# Minibinder variants against a PilZ domain-containing protein

The target was a PilZ domain-containing protein.

Target sequence: MPLNMDQDTKTNGSREHAFEKFSIDRPGKIIFVGHHLSTKTSFRCLIRSISLHGAELEVSPHLPVPNNFFLEILGIHDDIGCTVIRREEEKVTVGFNMLIDAEFLHHVIRLNFETSH

Starting binder: PRYFSPGTRAVAQRVTAPDGRTYQMLVIQYLDSGTWKVLAVSEEKRVFNIDIPADAGSVDEVIERALAEIERRLQ

Predicted structure:
Amino acid sequence: MPLNMDQDTKTNGSREHAFEKFSIDRPGKIIFVGHHLSTKTSFRCLIRSISLHGAELEVSPHLPVPNNFFLEILGIHDDIGCTVIRREEEKVTVGFNMLIDAEFLHHVIRLNFETSH
Amino acid sequence: PRYFSPGTRAVAQRVTAPDGRTYQMLVIQYLDSGTWKVLAVSEEKRVFNIDIPADAGSVDEVIERALAEIERRLQ
Repeated sequence: MPLNMDQDTKTNGSREHAFEKFSIDRPGKIIFVGHHLSTKTSFRCLIRSISLHGAELEVSPHLPVPNNFFLEILGIHDDIGCTVIRREEEKVTVGFNMLIDAEFLHHVIRLNFETSH
Repeated sequence: PRYFSPGTRAVAQRVTAPDGRTYQMLVIQYLDSGTWKVLAVSEEKRVFNIDIPADAGSVDEVIERALAEIERRLQ
């Protein structure tokens, strides 16, 4: 049934719905503060998928990505707090510390595809 | 981050149209107006942004209307 729909409501049943990930190809940065509070470190990454709950990133396998960081998406002013779920070489799977807004996700997806024609 | 939107609810689903094309859809309802917004991404990475009035009674109906509008635009 390709049109099976869950209603996203305030009930627990709606919260159990698995959110679809959108495949994108957008540059970003992994941003965190080192041991010294004035030291800010960023690693370039590529955002390969994004959902309301999280993202999949590609980053150099040799870079030491911390468990907690902020994700900056190119062209977007707000940063997103992230926690690493798993890392497999260059692939970093993160969960967002708070669900991102649906309008924000809409904006990210539109930015990614509007520049590709 | 302090990103805030008006009251909304949303679902994201993979949807197969009657012609066999698939779309990744983000369906948003604005709780203050009852109106809907659908973002659909095709297999060819084409984006459709579709507004649906508040008279739609369900997500299933919104998706049906969105697919119909996409087909109209592809004509």

All structures and binding outcomes described here were predicted by computation, and none was measured.

## 1. K37L

The binder's Lys37, on strand 3, rested against the target's His106 and was swapped for leucine. The mutant was predicted to bind far more weakly than the starting design, which remained the baseline. No reliable bound arrangement emerged. Leucine is shorter, branched and uncharged, so it may have lacked the reach or polarity that suited this site.

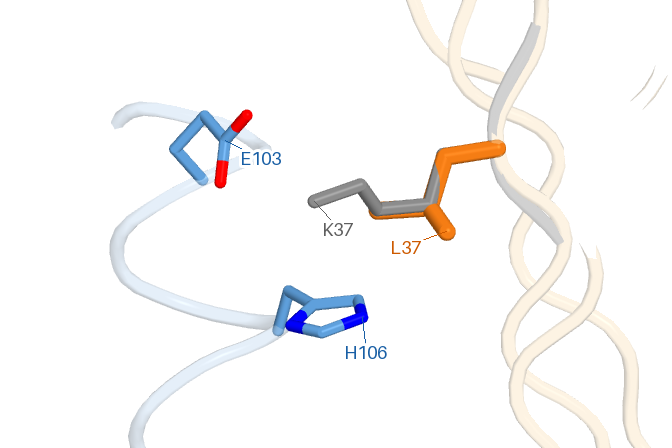
K37L laid onto the baseline pose near target Glu103 and His106, with the old side chain gray, the new one orange and target residues blue. These views use one predicted model apiece and draw its polar contacts as dashes; only those that persist from model to model count as bonds in the text.

## 2. N49D

Asn49, on binder strand 4, hydrogen-bonded to the target's His106. Replacing it with aspartate was predicted to boost binding, and this mutant became the baseline. The binder shifted, with Asp49 keeping the hydrogen bond and adding a salt bridge to the target's Arg110. Aspartate is nearly the same shape as asparagine, so the gain probably came from its negative charge.

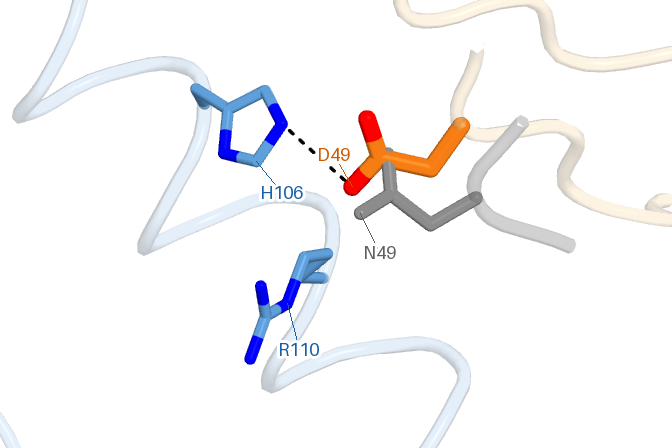
N49D with target His106 and Arg110.

## 3. Q24P

Proline replaced Gln24 on binder strand 2, a residue that hydrogen-bonded to the target's Glu20 and the backbone of its Lys21 while touching Glu20 and Phe22. The mutant was predicted to bind more tightly, and Q24P joined N49D in the baseline. In the adjusted pose, Pro24 touched only the target's Phe22. A rigid, nonpolar ring against an aromatic one may have been worth more than the lost hydrogen bonds, for which water competes.

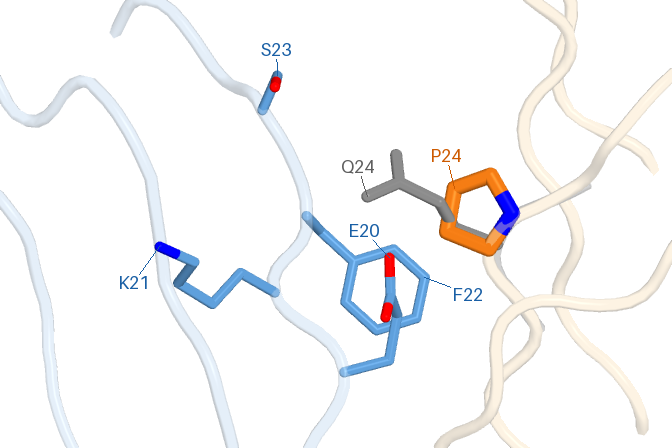
Q24P with target Glu20, Lys21, Phe22 and Ser23.

## 4. Y3Q

Tyr3, in the binder's N-terminal loop, lay against the target's Phe104 and was changed to glutamine. Predicted binding stayed about the same, and the baseline kept tyrosine. Gln3 made no lasting contact with the target, which suggested that the aromatic contact contributed little in this pose.

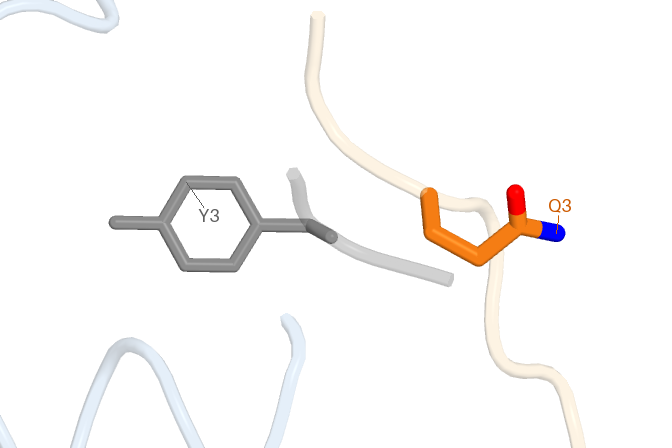
Y3Q with the old binder laid onto the new pose and no target residue near enough to draw.

## 5. V47K

This swap put lysine in place of Val47, which met the target's Phe113 from binder strand 4. It was predicted to diminish binding sharply and was dropped. The binder could no longer be placed with confidence. A long, charged side chain was probably a poor substitute for valine's compact hydrophobic surface beside the phenyl ring.

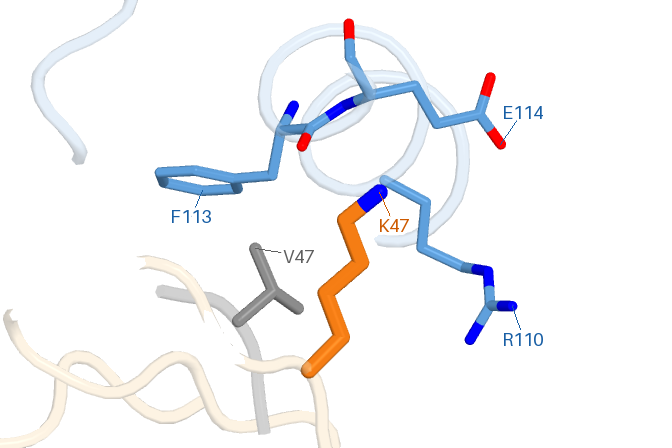
V47K with target Arg110, Phe113 and Glu114.

## 6. L26K

Leu26, on binder strand 2, nestled among the target's Phe22, Leu105 and His106. With lysine there, the binder was predicted to bind much more weakly, so leucine stayed. No dependable complex was obtained. The swap likely spoiled a close fit while pushing a charge into largely nonpolar surroundings.

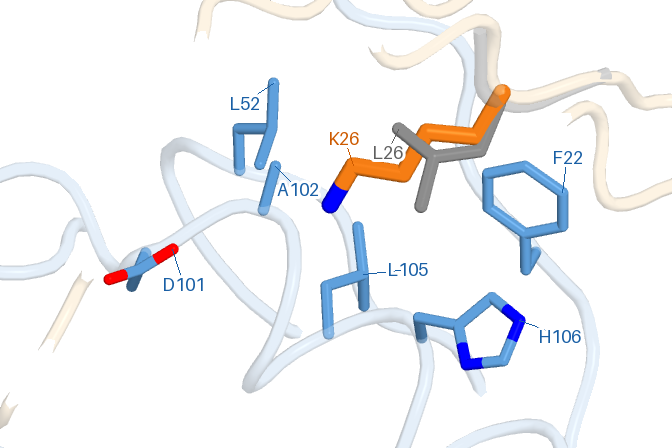
L26K laid onto the baseline pose, with target residues including Phe22, Leu105 and His106.

## 7. L26Y

The binder's Leu26, in contact with the target's Phe22, Leu105 and His106, was next changed to tyrosine. Predicted binding fell steeply, and the baseline was unchanged. The mutant's position on the target was uncertain. Tyrosine carries no charge, so the more plausible problem was a large ring and hydroxyl in a space suited to leucine.

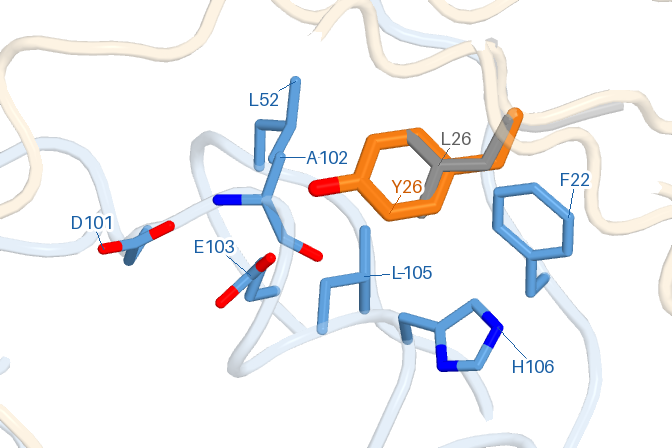
L26Y laid onto the baseline pose, with target residues including Phe22, Ala102, Leu105 and His106.

## 8. A12F

Ala12, on binder strand 1, formed backbone-to-backbone hydrogen bonds with the target's Ala18, Phe19 and Glu20, and sat against its Phe19, Glu20 and Phe22. A phenylalanine here was predicted to diminish binding greatly and was not kept. The mutant had no convincing bound pose. Backbone pairing requires the chains to approach closely, and the bulky ring probably held them apart.

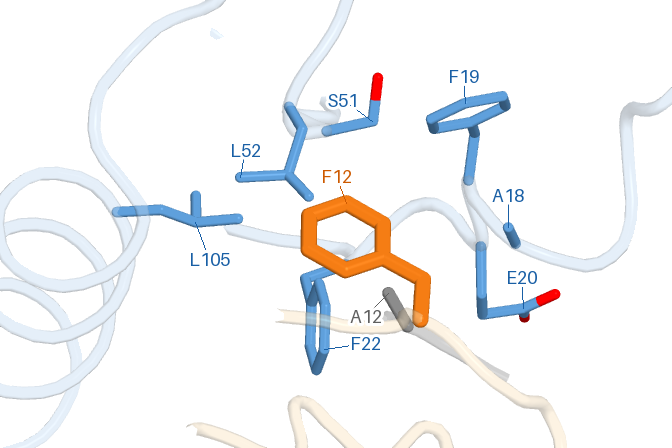
A12F laid onto the baseline pose, with target residues including Ala18, Phe19, Glu20 and Phe22.

## 9. L26I

Isoleucine took the place of the binder's Leu26, next to the target's Phe22, Leu105 and His106. This mutant was predicted to bind far more weakly and was set aside. It gave no trustworthy pose from which to read contacts. Isoleucine matches leucine in size and is similarly hydrophobic, but it branches nearer the backbone. Taken with the lysine and tyrosine results, this pointed to a need for leucine's particular shape.

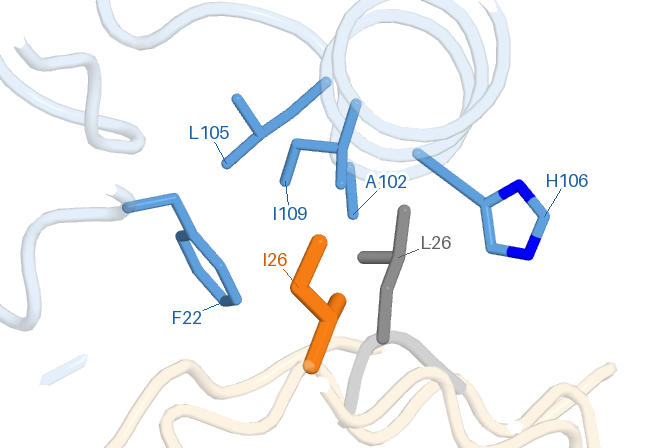
L26I with target Phe22, Ala102, Leu105, His106 and Ile109.

## 10. D49N

The binder's Asp49, which hydrogen-bonded to the target's His106 and formed a salt bridge with its Arg110, was returned to asparagine. The reversal was predicted to diminish binding, so aspartate stayed. Asn49 retained the hydrogen bond but lost the salt bridge. This supported the idea that the charge pair mattered, now with Pro24 also present in the binder.

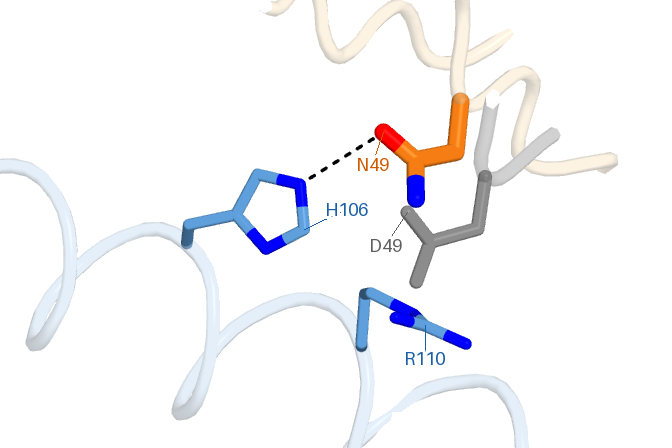
D49N with target His106 and Arg110.

## 11. L39Q

Leu39, on binder strand 3, pressed against His106, Ile109 and Arg110 along a target helix. Its glutamine mutant was predicted to bind much more weakly, leaving the baseline as it was. No well-defined complex resulted. A polar amide probably could not replace leucine's hydrophobic contact with the helix, and would have been costly to shield from water.

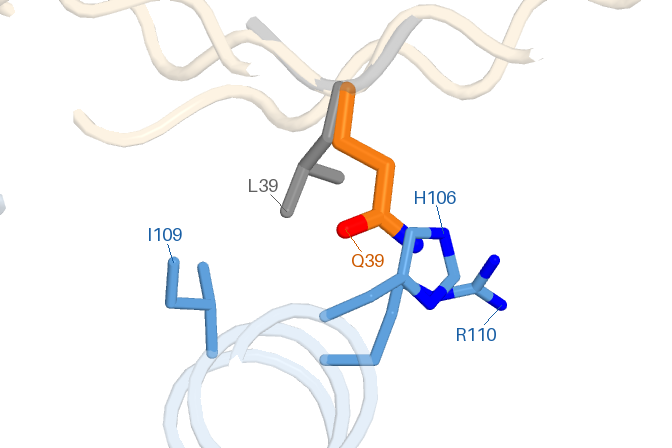
L39Q laid onto the baseline pose, with target His106, Ile109 and Arg110.

## 12. R14Y

Tyrosine was substituted for Arg14 on binder strand 1, which lay alongside the target's Glu20 and formed a salt bridge with it. The swap was predicted to diminish binding severely and was not carried forward. Tyr14 still touched Glu20, but the salt bridge was gone and the binder had moved. The positive charge appeared to matter more than simple contact.

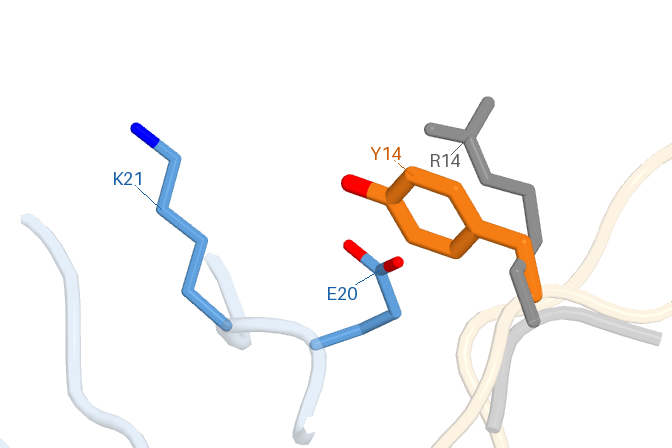
R14Y with target Glu20 and Lys21.

## 13. T8R

Thr8, on binder strand 1, only grazed the target's Glu103 and was changed to arginine. The mutant was predicted to bind far more tightly and became the baseline, carrying T8R, Q24P and N49D.

Arg8 formed a salt bridge with the target's Asp101 and lay against its Glu103. The pose shifted, and the binder's N-terminal loop gained contacts. Its Arg2 made a backbone-to-backbone hydrogen bond with target Asp101, while its Tyr3 hydrogen-bonded to the backbone of target Gly81 and touched target Met98. A long, positive side chain probably suited this acidic patch and helped seat the loop, though the shares of the salt bridge and the loop contacts could not be separated.

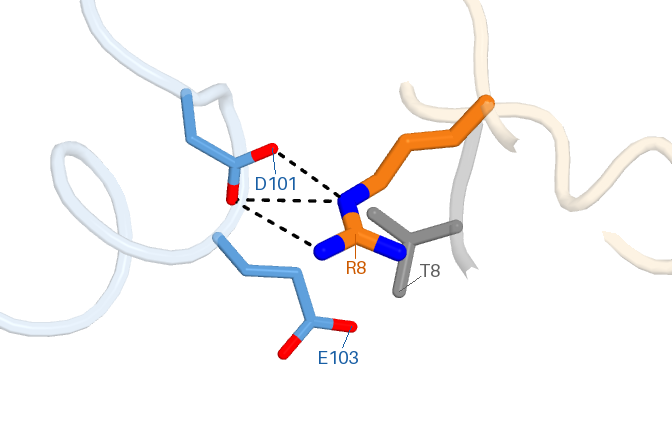
T8R with target Asp101 and Glu103.

## 14. R2P

The binder's Arg2 touched the target's Asp78 and Phe104, hydrogen-bonded to its Asp79 backbone and paired backbones with its Asp101. Proline at this position left predicted binding essentially unchanged, and arginine was retained. Pro2 lost the Asp79 bond, kept the other contacts and added one with target Ile80. Elsewhere, binder Val11 parted from target Met5. The arginine side chain seemed dispensable, perhaps because the backbone bond survived.

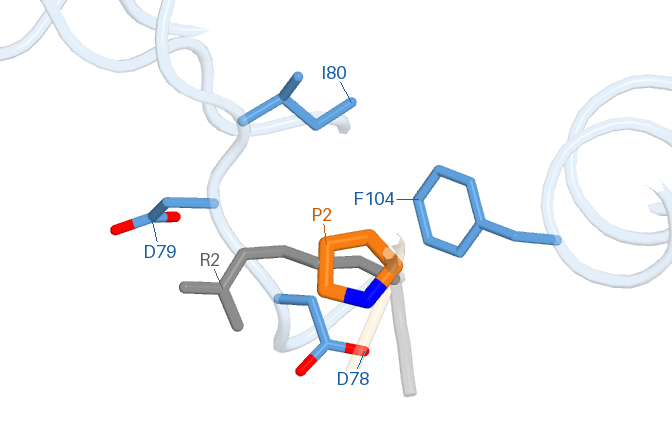
R2P with target Asp78, Asp79, Ile80 and Phe104.

## 15. S5N

Ser5, a binder loop residue whose backbone hydrogen-bonded to the target's Asp101, was swapped for asparagine. The mutant was predicted to bind about as tightly as the baseline and was not adopted. Asn5 merely brushed Asp101, and binder Val11 again lost touch with target Met5. Neither interaction appeared to be essential.

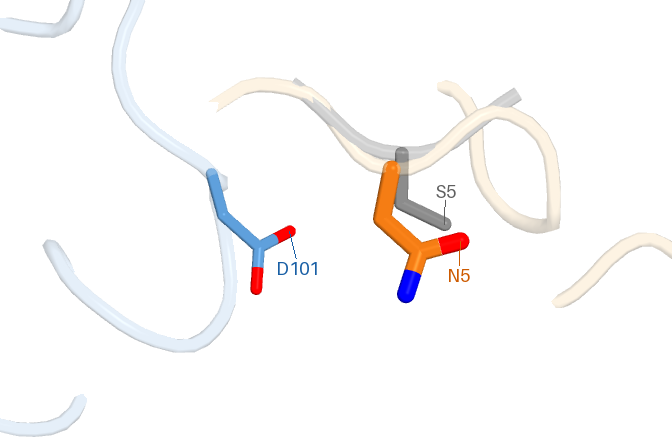
S5N with target Asp101.

## 16. V27I

Val27, on binder strand 2, made only glancing contact with the target's Leu3. Enlarging it to isoleucine made no clear difference to predicted binding, so valine stayed. Ile27 had no consistent target contact, and the one between binder Val11 and target Met5 was lost here too. The position was probably too peripheral for so conservative a swap to matter.

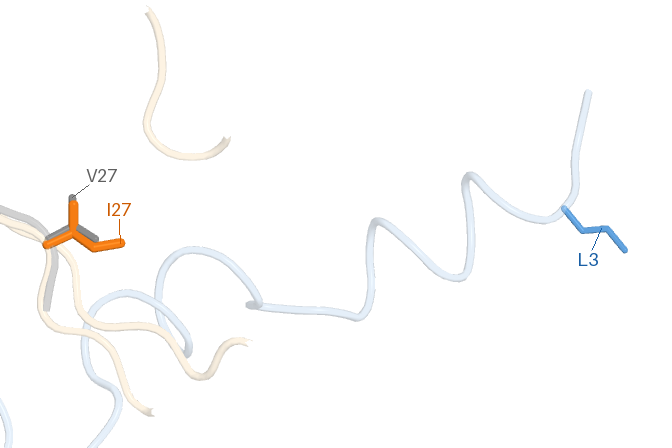
V27I with target Leu3.

## 17. K45L

Leucine replaced Lys45, which leaned on the target's Phe113 from binder strand 4. Much weaker binding was predicted, and the baseline kept lysine. The mutant could not be positioned reliably on the target. The contacts did not explain this result, since leucine would ordinarily suit an aromatic neighbor.

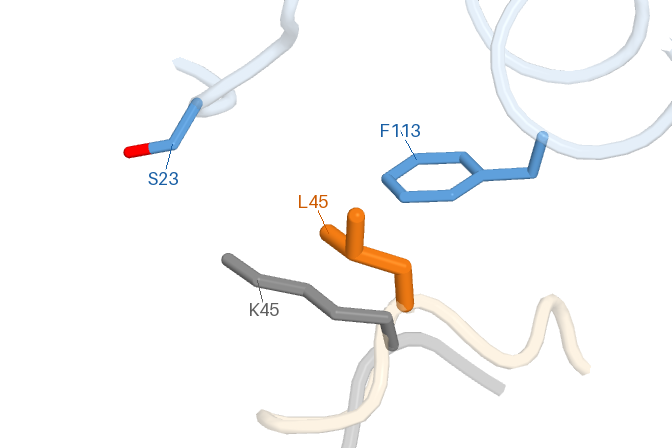
K45L laid onto the baseline pose, with target Ser23 and Phe113.

## 18. F4Y

Phe4, in the binder's N-terminal loop, shared a backbone-to-backbone hydrogen bond with the target's Leu99 and was changed to tyrosine. Predicted binding held roughly level, and the swap was not taken up. Tyr4 kept the hydrogen bond and also rested against Leu99. The useful interaction probably ran through the backbone, which either aromatic residue could supply.

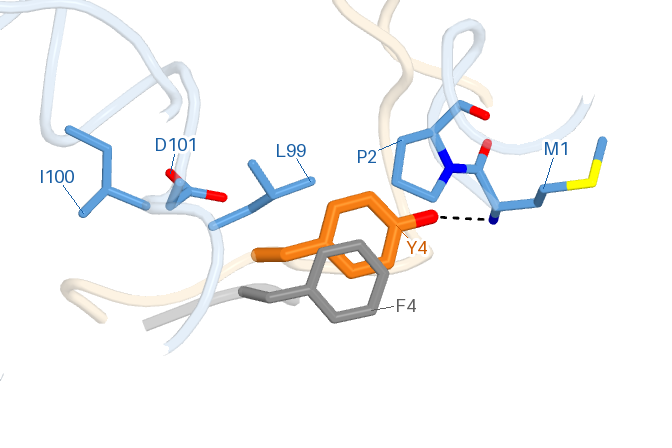
F4Y with target Met1, Pro2, Leu99, Ile100 and Asp101.

## The best design and what the predictions favored

The best design combined T8R, Q24P and N49D, and was predicted to bind far more tightly than the starting binder, with a confidently modelled interface.

Final sequence: PRYFSPGRRAVAQRVTAPDGRTYPMLVIQYLDSGTWKVLAVSEEKRVFDIDIPADAGSVDEVIERALAEIERRLQ

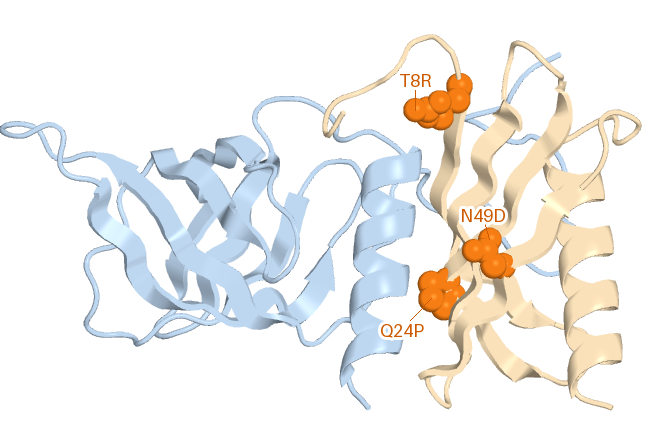
The whole final complex, with the target pale blue, the binder pale orange and the side chains changed by T8R, Q24P and N49D as orange spheres.

The predictions favored closely fitted nonpolar side chains over the target's Phe22 and the helical surface from Leu105 to Phe113. On the binder, that meant leucine at positions 26 and 39, valine at 47 and proline over glutamine at 24. A small alanine was preferred at position 12, where the binder paired with the target's backbone from Ala18 to Glu20.

Around this center, they favored complementary charges: binder Arg8 against target Asp101, binder Arg14 against target Glu20, and binder Asp49 against target Arg110. The binder's N-terminal loop added hydrogen bonds involving backbone atoms, and the swaps tried at positions 2 to 5, like that at 27, made little difference.

The changes to avoid, by these predictions, were charged or polar residues in place of the binder's Leu26, Leu39 or Val47, bulk at position 12, and loss of the charge at 14 or 49. Hydrophobicity alone was not enough: lysine was strongly preferred to leucine at 37 and 45, and even isoleucine could not stand in for Leu26.